# Sequence changes in a helical minibinder against NusB

The target was the transcription antitermination protein NusB from a betaproteobacterium, possibly a single domain of it. NusB helps RNA polymerase read through termination signals in bacteria.

Target sequence: MVNIYSMKKINSRRKSRELVMKSIYRGIMNTFDYAGIKKDIQDDPDYCRCDEEFYNSFIDGIKESYQEIIEDLNNFMDKKKEELNPIELSILVVAYYELKTRVDIPFKVSINEALEITKNFGGQESFKFVNGSLDKVAKKYRALEIN

Starting binder sequence: GESLADKIVKAAAGMSYDELTILIVALGRLAIKSKDFEGFYKLGERIAKAIKDPEIRKKFIKFFAKIAKNVKKVEEKANQ

The two are predicted to dock like this:
Amino acid sequence: MVNIYSMKKINSRRKSRELVMKSIYRGIMNTFDYAGIKKDIQDDPDYCRCDEEFYNSFIDGIKESYQEIIEDLNNFMDKKKEELNPIELSILVVAYYELKTRVDIPFKVSINEALEITKNFGGQESFKFVNGSLDKVAKKYRALEIN
Amino acid sequence: GESLADKIVKAAAGMSYDELTILIVALGRLAIKSKDFEGFYKLGERIAKAIKDPEIRKKFIKFFAKIAKNVKKVEEKANQ
């Protein structure tokens, strides 16, 4: 039986992933001022319910490897550059980072959480695109879990 | 004879950074499934020392540290 403290941790990490996505979206649409992004996100109504360490570890790690992430993501997306949706890209950046680095999190959890964000913030067709892209990412980095 | 760990380290010495990231993620996941955490840390350190290209070695050391930190979280939870 999953206890109440385990459910609170799951929910706080879900909020953290959403906040990371919003932070990356802000960077894509404006400028990647990570210090300003991290300061501004503290004003989000959901910030008090997030896991701050989880949020900060994702933001800091994405900052360190952003160009590598974008470059590699091009290998997994079926969309052309002119069809790029910044929300979908933000979701993919967060989920890619999680799949590649958070070996402590099962890949099905990571994909499910990304799809939940997609349902809340993406368009009707976003689910299929994000799901297809992340399946390819998981096949590259989580092959042992799949086979 | 040569152990599986020895073979992995030998093969890793000439790998690209992309190949090394795939390798160390796979090893981290295997360590979690098998609960052989110390074997993972030691093997990762051996791989880092075997990488011949200094720029690849520097990048790998940073990435391995991140993977190892996340493996360590599982080990610490298992010990509680």

The effects reported here were all derived from a structure prediction model's scoring of the interface; the structures, too, were computed, and nothing was measured.

The starting 80-residue binder laid two helices, 2 and 4, against the target. Helix 2 met the target's K140, Y141 and E145, and helix 4 met Y97 and the stretch from K100 to D104. The site thus mixed basic side chains, tyrosines, an acid and a loop with exposed backbone. Each variant below was compared with the running best, at first the starting design. Swaps were carried forward only when the whole variant was predicted to be better.

## V25L/K62R/F63H/K66L

V25L/K62R/F63H/K66L was expected to improve binding, and all four swaps were carried forward. On helix 2, V25 had only grazed the target, whereas L25 packed on K100 and Y141. On helix 4, R62 came loosely near the target's E64 and E68, H63 exchanged packing on K100 for a hydrogen bond to its backbone, and L66 kept T101 but gave up Y97. The longer leucine at 25 probably covered more apolar surface, though the four effects cannot be separated.

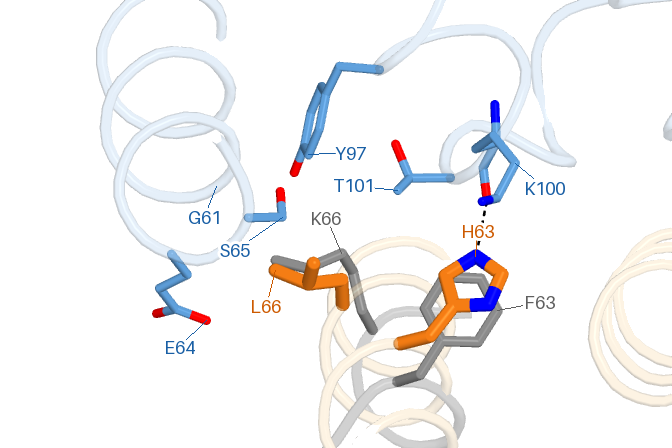
Close-up of K66L and F63H near the target's Y97, K100 and T101, with the old side chains gray, the new ones orange and the target's residues blue. Here and below, any dashes link polar atoms that lie close in one sampled model; some don't hold up in repeat predictions, and the text doesn't count them.

## I22Q/V71A

The I22Q/V71A variant would presumably show weaker predicted binding than the running best, so neither swap was kept. I22, on helix 2, had packed on the target's Y141. Q22 still did, and added a hydrogen bond to the backbone of K140. V71, on helix 4, lost its faint touch on V103 when shortened to alanine. The polar glutamine may have suited the apolar contact poorly, despite its new bond.

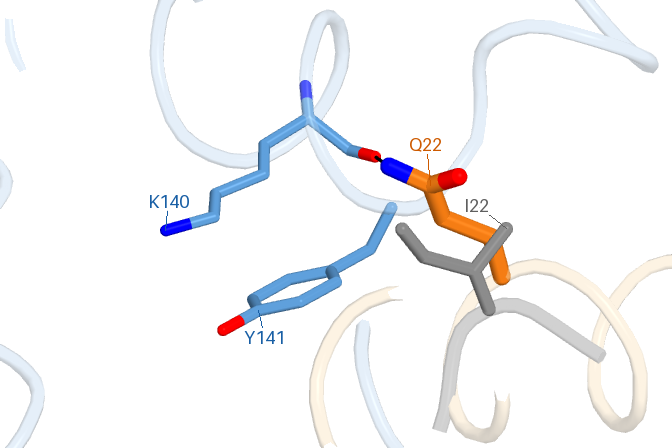
Close-up of I22Q beside the target's K140 and Y141.

## I22M/I67Q

The I22M/I67Q variant was thought to leave this binder far less able to bind the target. M22 packed on both K140 and Y141, more than I22 had managed. I67, in the middle of helix 4, had packed on the target's T101 and V103, but Q67 only brushed V103. The modelled pose shifted, and binder residues Y17 and D18 lost contacts with E68 and K140. Replacing an apolar side chain with a polar one at 67 is a likely contributor.

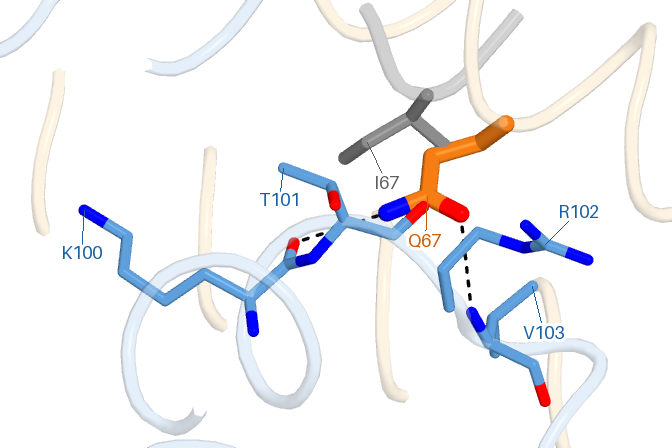
Close-up of I67Q beside the target's K100, T101, R102 and V103.

## I24L/L25N/E45D/H63Y

In our computational screen, I24L/L25N/E45D/H63Y was predicted to weaken binding greatly. Binder residues 24 and 45 touched nothing steadily before or after. N25 gave up the packing of L25 on K100 and Y141 for a hydrogen bond to the backbone of K100 and packing on V103. Y63 kept the hydrogen bond of H63 and added packing on K100. The smaller, polar asparagine may have cost apolar contact, but the contacts do not account for so large a drop.

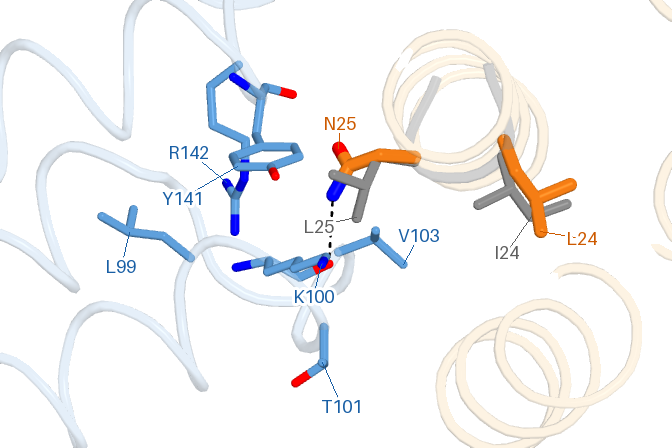
Close-up of L25N and I24L near the target's K100, V103 and Y141.

## L25N/G28A/H63Y/K77A

Annotation for the binder predicted that L25N/G28A/H63Y/K77A would make it bind the target much worse. N25 again replaced leucine's packing with a hydrogen bond to the backbone of K100, and Y63 again kept its bond and gained packing. A28, on helix 2, packed on V103. A77, near the end of helix 4, removed a lysine that had sat close to the target's K9 and R13. Easing that repulsion evidently did not offset the rest, and the loss of leucine's apolar bulk is again a plausible factor.

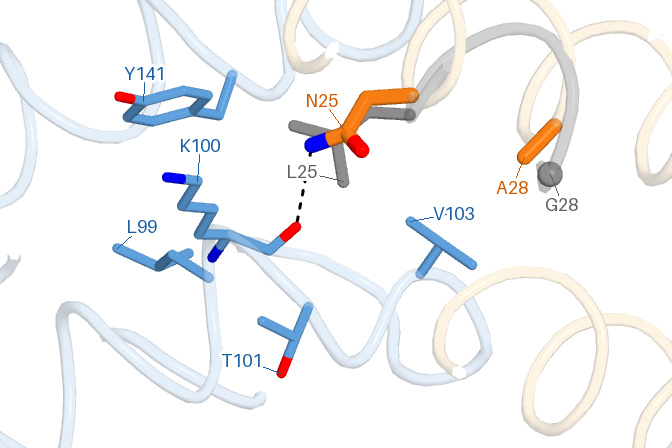
Close-up of L25N and G28A near the target's K100, V103 and Y141.

## I22M/N70E

I22M/N70E was expected to weaken binding severely. M22 left Y141 and packed on the target's A143 and L144. N70, on helix 4, had packed on R102; E70 did the same and gained a salt bridge, as opposite charges would allow. Elsewhere, binder V74 lost its packing on D104. The contacts do not explain the size of the loss, but they do show that an added salt bridge need not bring a predicted gain.

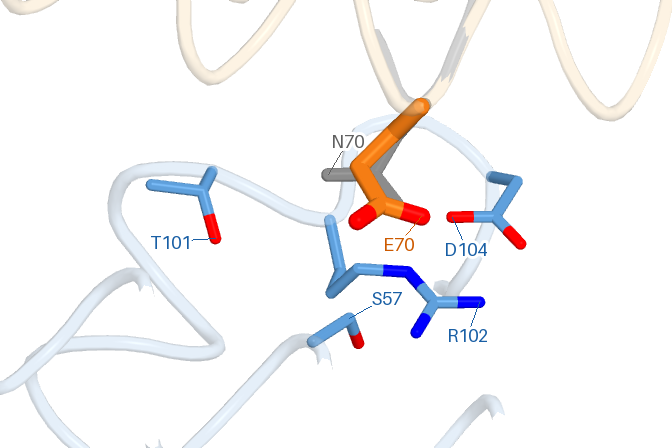
Close-up of N70E beside the target's S57, T101, R102 and D104.

## I22V/I32T/H63N/K73R

The I22V/I32T/H63N/K73R variant would presumably show far weaker predicted binding than the running best. The binder settled in a different modelled pose. V22 and T32 had no steady contact, although I32 had packed on the target's V103 and D104 from helix 2. N63 lost the bond to K100. K73 had paired with E53 from helix 4, whereas R73 paired with D40 and crowded R26, a like charge. The smaller side chains at 22 and 32 may have held the original site less well.

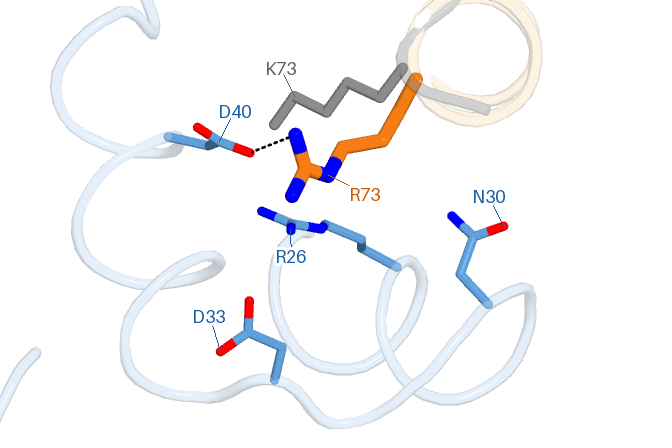
Close-up of K73R beside the target's R26, N30, D33 and D40, with the old binder laid onto the new pose.

## T21I/I22W/H63D/N70D

The T21I/I22W/H63D/N70D variant was thought to leave this binder far less able to bind the target. In the running best, T21 and I22 packed on Y141 from helix 2, T21 also reaching K100, while H63 bonded to the backbone of K100 and N70 packed on R102. The model placed the variant without confidence, so no new contacts can be read. Tryptophan may simply have been too large for the place of I22.

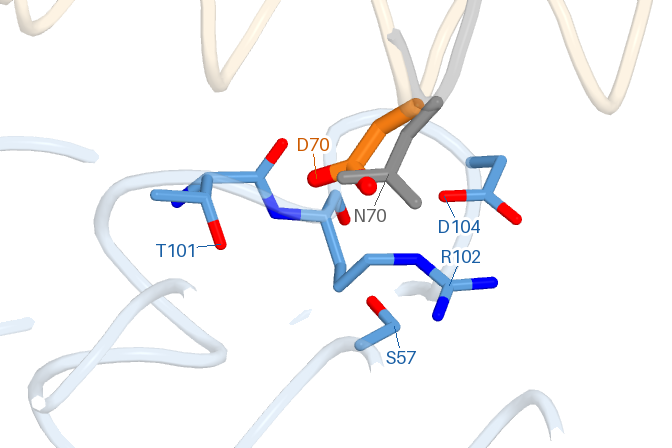
Close-up of N70D beside the target's S57, T101, R102 and D104, with the variant laid onto the earlier design's pose.

## D18W/I22V/R29N/N70Q

In our computational screen, D18W/I22V/R29N/N70Q was predicted to weaken binding greatly. On helix 2, D18 had formed a salt bridge with the target's K140, and R29 one with E145 plus a hydrogen bond to the backbone of V103. The prediction gave no dependable placement for the variant. Both W18 and N29 lack the charge needed for those salt bridges, which probably mattered.

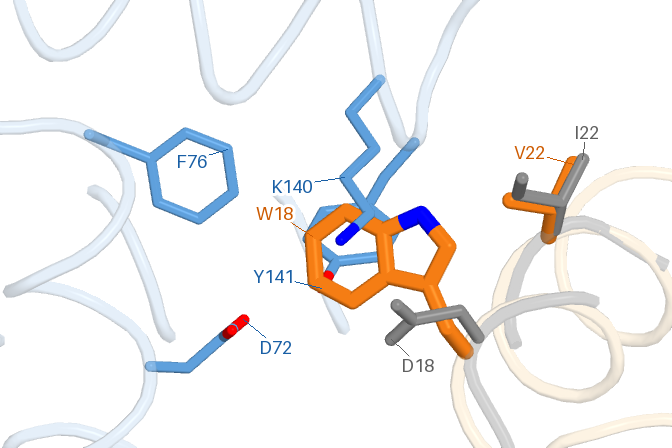
Close-up of D18W and I22V beside the target's D72, F76, K140 and Y141, with the variant laid onto the earlier design's pose.

## R29N/I67L/V74P/K77E

Annotation for the binder predicted that R29N/I67L/V74P/K77E would make it bind the target much worse. The pose changed: N29 and L67 merely grazed the target's M29, with L67 also near Y25, and P74 and E77 held nothing steadily. Gone were the contacts of R29 with V103 and E145, of I67 with T101 and V103, and of V74 with D104. Losing the positive charge at 29 is a likely part of the cause.

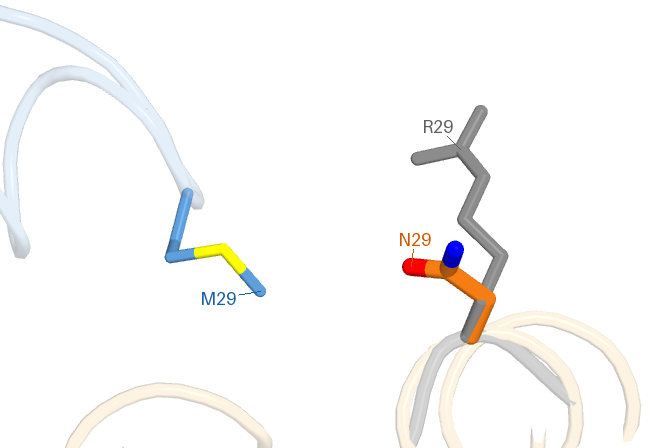
Close-up of R29N beside the target's M29, with the old binder laid onto the new pose.

## I22E/L25V/H63E/V74N

I22E/L25V/H63E/V74N was expected to weaken binding severely. E22 only skimmed the target's K140 to L144 region, V25 packed on V103 instead of K100 and Y141, E63 packed on K100 without the hydrogen bond, and N74 scarcely met D104. New hydrogen bonds from Y17 to K100 and from D18 to Y141 did not compensate. Valine's shorter side chain may explain the contacts lost at 25.

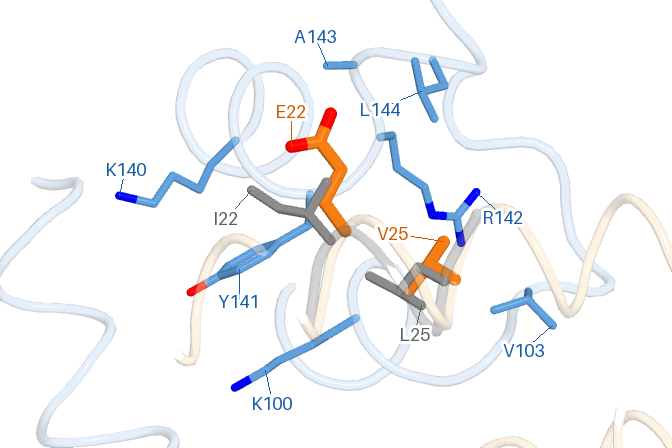
Close-up of L25V and I22E beside the target's K100, V103, K140 and Y141.

## Y17N/I56V

The Y17N/I56V variant would presumably show stronger predicted binding than the running best, and both swaps were carried forward. Y17, at the start of helix 2, had packed on and hydrogen-bonded to the target's E68; N17 touched nothing steadily. Residue 56, on helix 4, had no steady contact either way. Neighbouring D18 gained packing on and a hydrogen bond to Y141. The contacts explain the gain only in part, but the bulky aromatic at 17 was apparently dispensable.

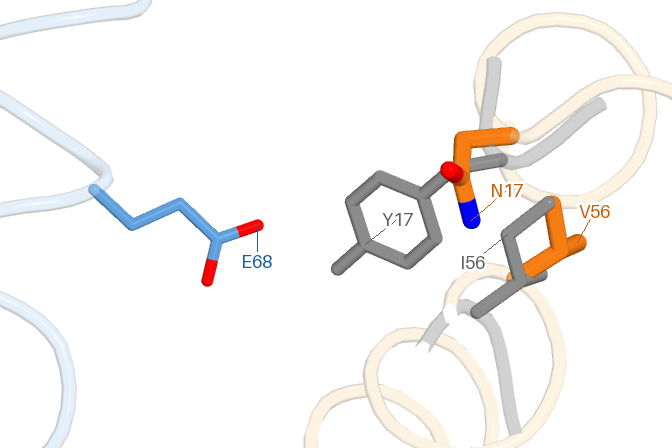
Close-up of Y17N and I56V near the target's E68.

## L25V/K33I/I61K/H63F

The L25V/K33I/I61K/H63F variant was thought to leave this binder far less able to bind the target. The pose changed, with V25 packing on P86 and F63 on F121, both away from the original site. Residues 33 and 61 had no steady contact before or after. H63 had both bonded to the backbone of K100 and packed on it. Phenylalanine, being apolar, could not replace that hydrogen bond.

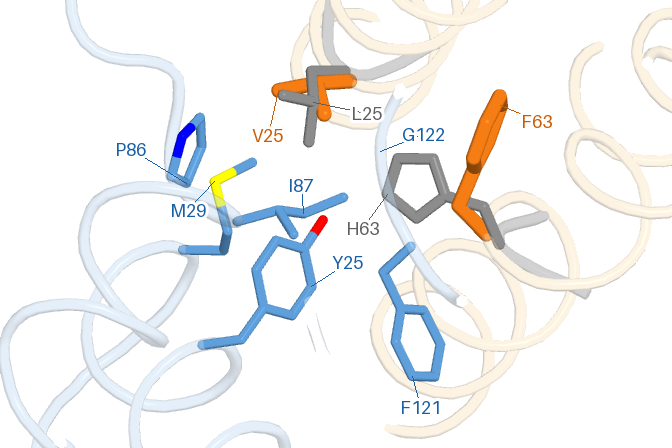
Close-up of L25V and H63F beside the target's P86 and F121, with the old binder laid onto the new pose.

## D18F/K69L

In our computational screen, D18F/K69L was predicted to weaken binding greatly. D18 had packed on the target's K140 and Y141, with a salt bridge to the first and a hydrogen bond to the second. K69, on helix 4, had only skirted E64. The variant's placement was too uncertain to read. Losing the negative charge opposite K140 is the likelier culprit, though K69L was not tested apart.

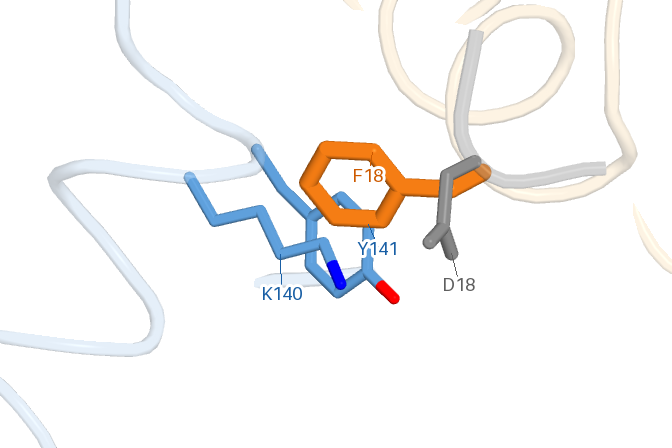
Close-up of D18F beside the target's K140 and Y141, with the variant laid onto the earlier design's pose.

## D18F/I22P/R29G/V71I

Annotation for the binder predicted that D18F/I22P/R29G/V71I would make it bind the target much worse. Before the swaps, D18 paired with K140, R29 paired with E145 and bonded to the backbone of V103, I22 packed on K140, Y141 and L144, and V71 grazed V103. No trustworthy interface emerged afterwards. F18 and G29 removed both charges used in salt bridges on helix 2, a probable contributor.

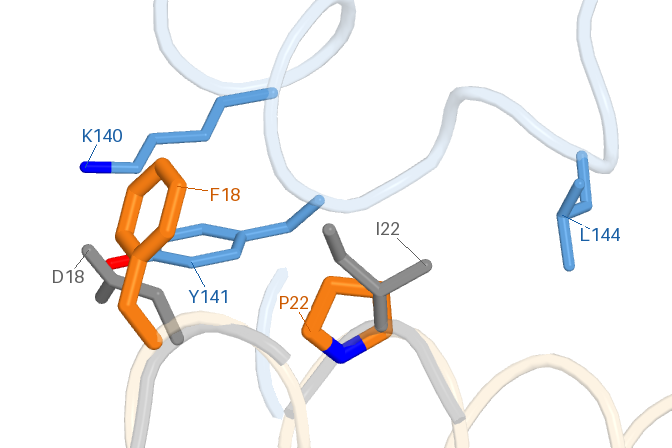
Close-up of D18F and I22P beside the target's K140, Y141 and L144, with the variant laid onto the earlier design's pose.

## I22V/L25N/R62K/H63F

I22V/L25N/R62K/H63F was expected to weaken binding severely. In another changed pose, V22 lost steady contact, N25 met the target's Y25 and P86, K62 met N120 and F121, and F63 packed on F121 and G122. The salt bridge between R62 and E68 was gone, although lysine carries the same charge as arginine. The swaps at 22 and 25 reduced apolar bulk, which may have loosened the original placement.

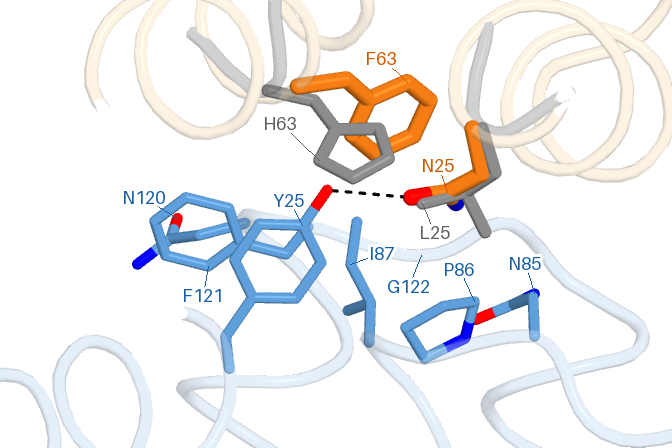
Close-up of L25N and H63F beside the target's Y25, P86, N120 and F121, with the old binder laid onto the new pose.

## The final design

The overall best was the Y17N/I56V variant, which also carried V25L, K62R, F63H and K66L. It was predicted to bind far better than the starting design, through a confidently modelled interface.

Final binder sequence: GESLADKIVKAAAGMSNDELTILILALGRLAIKSKDFEGFYKLGERIAKAIKDPEVRKKFIRHFALIAKNVKKVEEKANQ

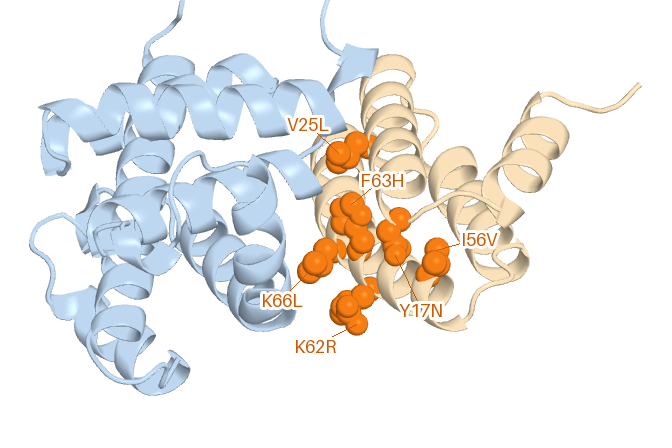
The whole final complex, with the target pale blue, the binder pale orange and the side chains that differ from the start shown as orange spheres.

## What this target wants from a binder

The predictions favor a helix 2 that pairs charge at its edges with apolar packing between. An acid at 18 suits K140 and Y141; both aromatic replacements accompanied large predicted losses. An arginine at 29 suits E145 and the backbone of V103, and neither asparagine nor glycine served in its place. Isoleucine at 22 and leucine at 25 fill the space around K100, Y141 and L144. Every replacement tried for these two residues sat in a losing variant, but always with other swaps, so their separate costs remain unknown.

On helix 4, the predictions favor histidine at 63, which bonds to the backbone of K100, and isoleucine at 67 against T101 and V103. Arginine at 62 and lysine at 73 suit the acids E68 and E53. Asparagine at 70 is the safer choice beside R102, since even a new salt bridge there came with a loss. Position 17 does not seem to need its tyrosine.

What to avoid, on this evidence, is removing the charges at 18 and 29, trimming or polarizing the apolar residues at 22, 25 and 67, and judging a swap by one added contact.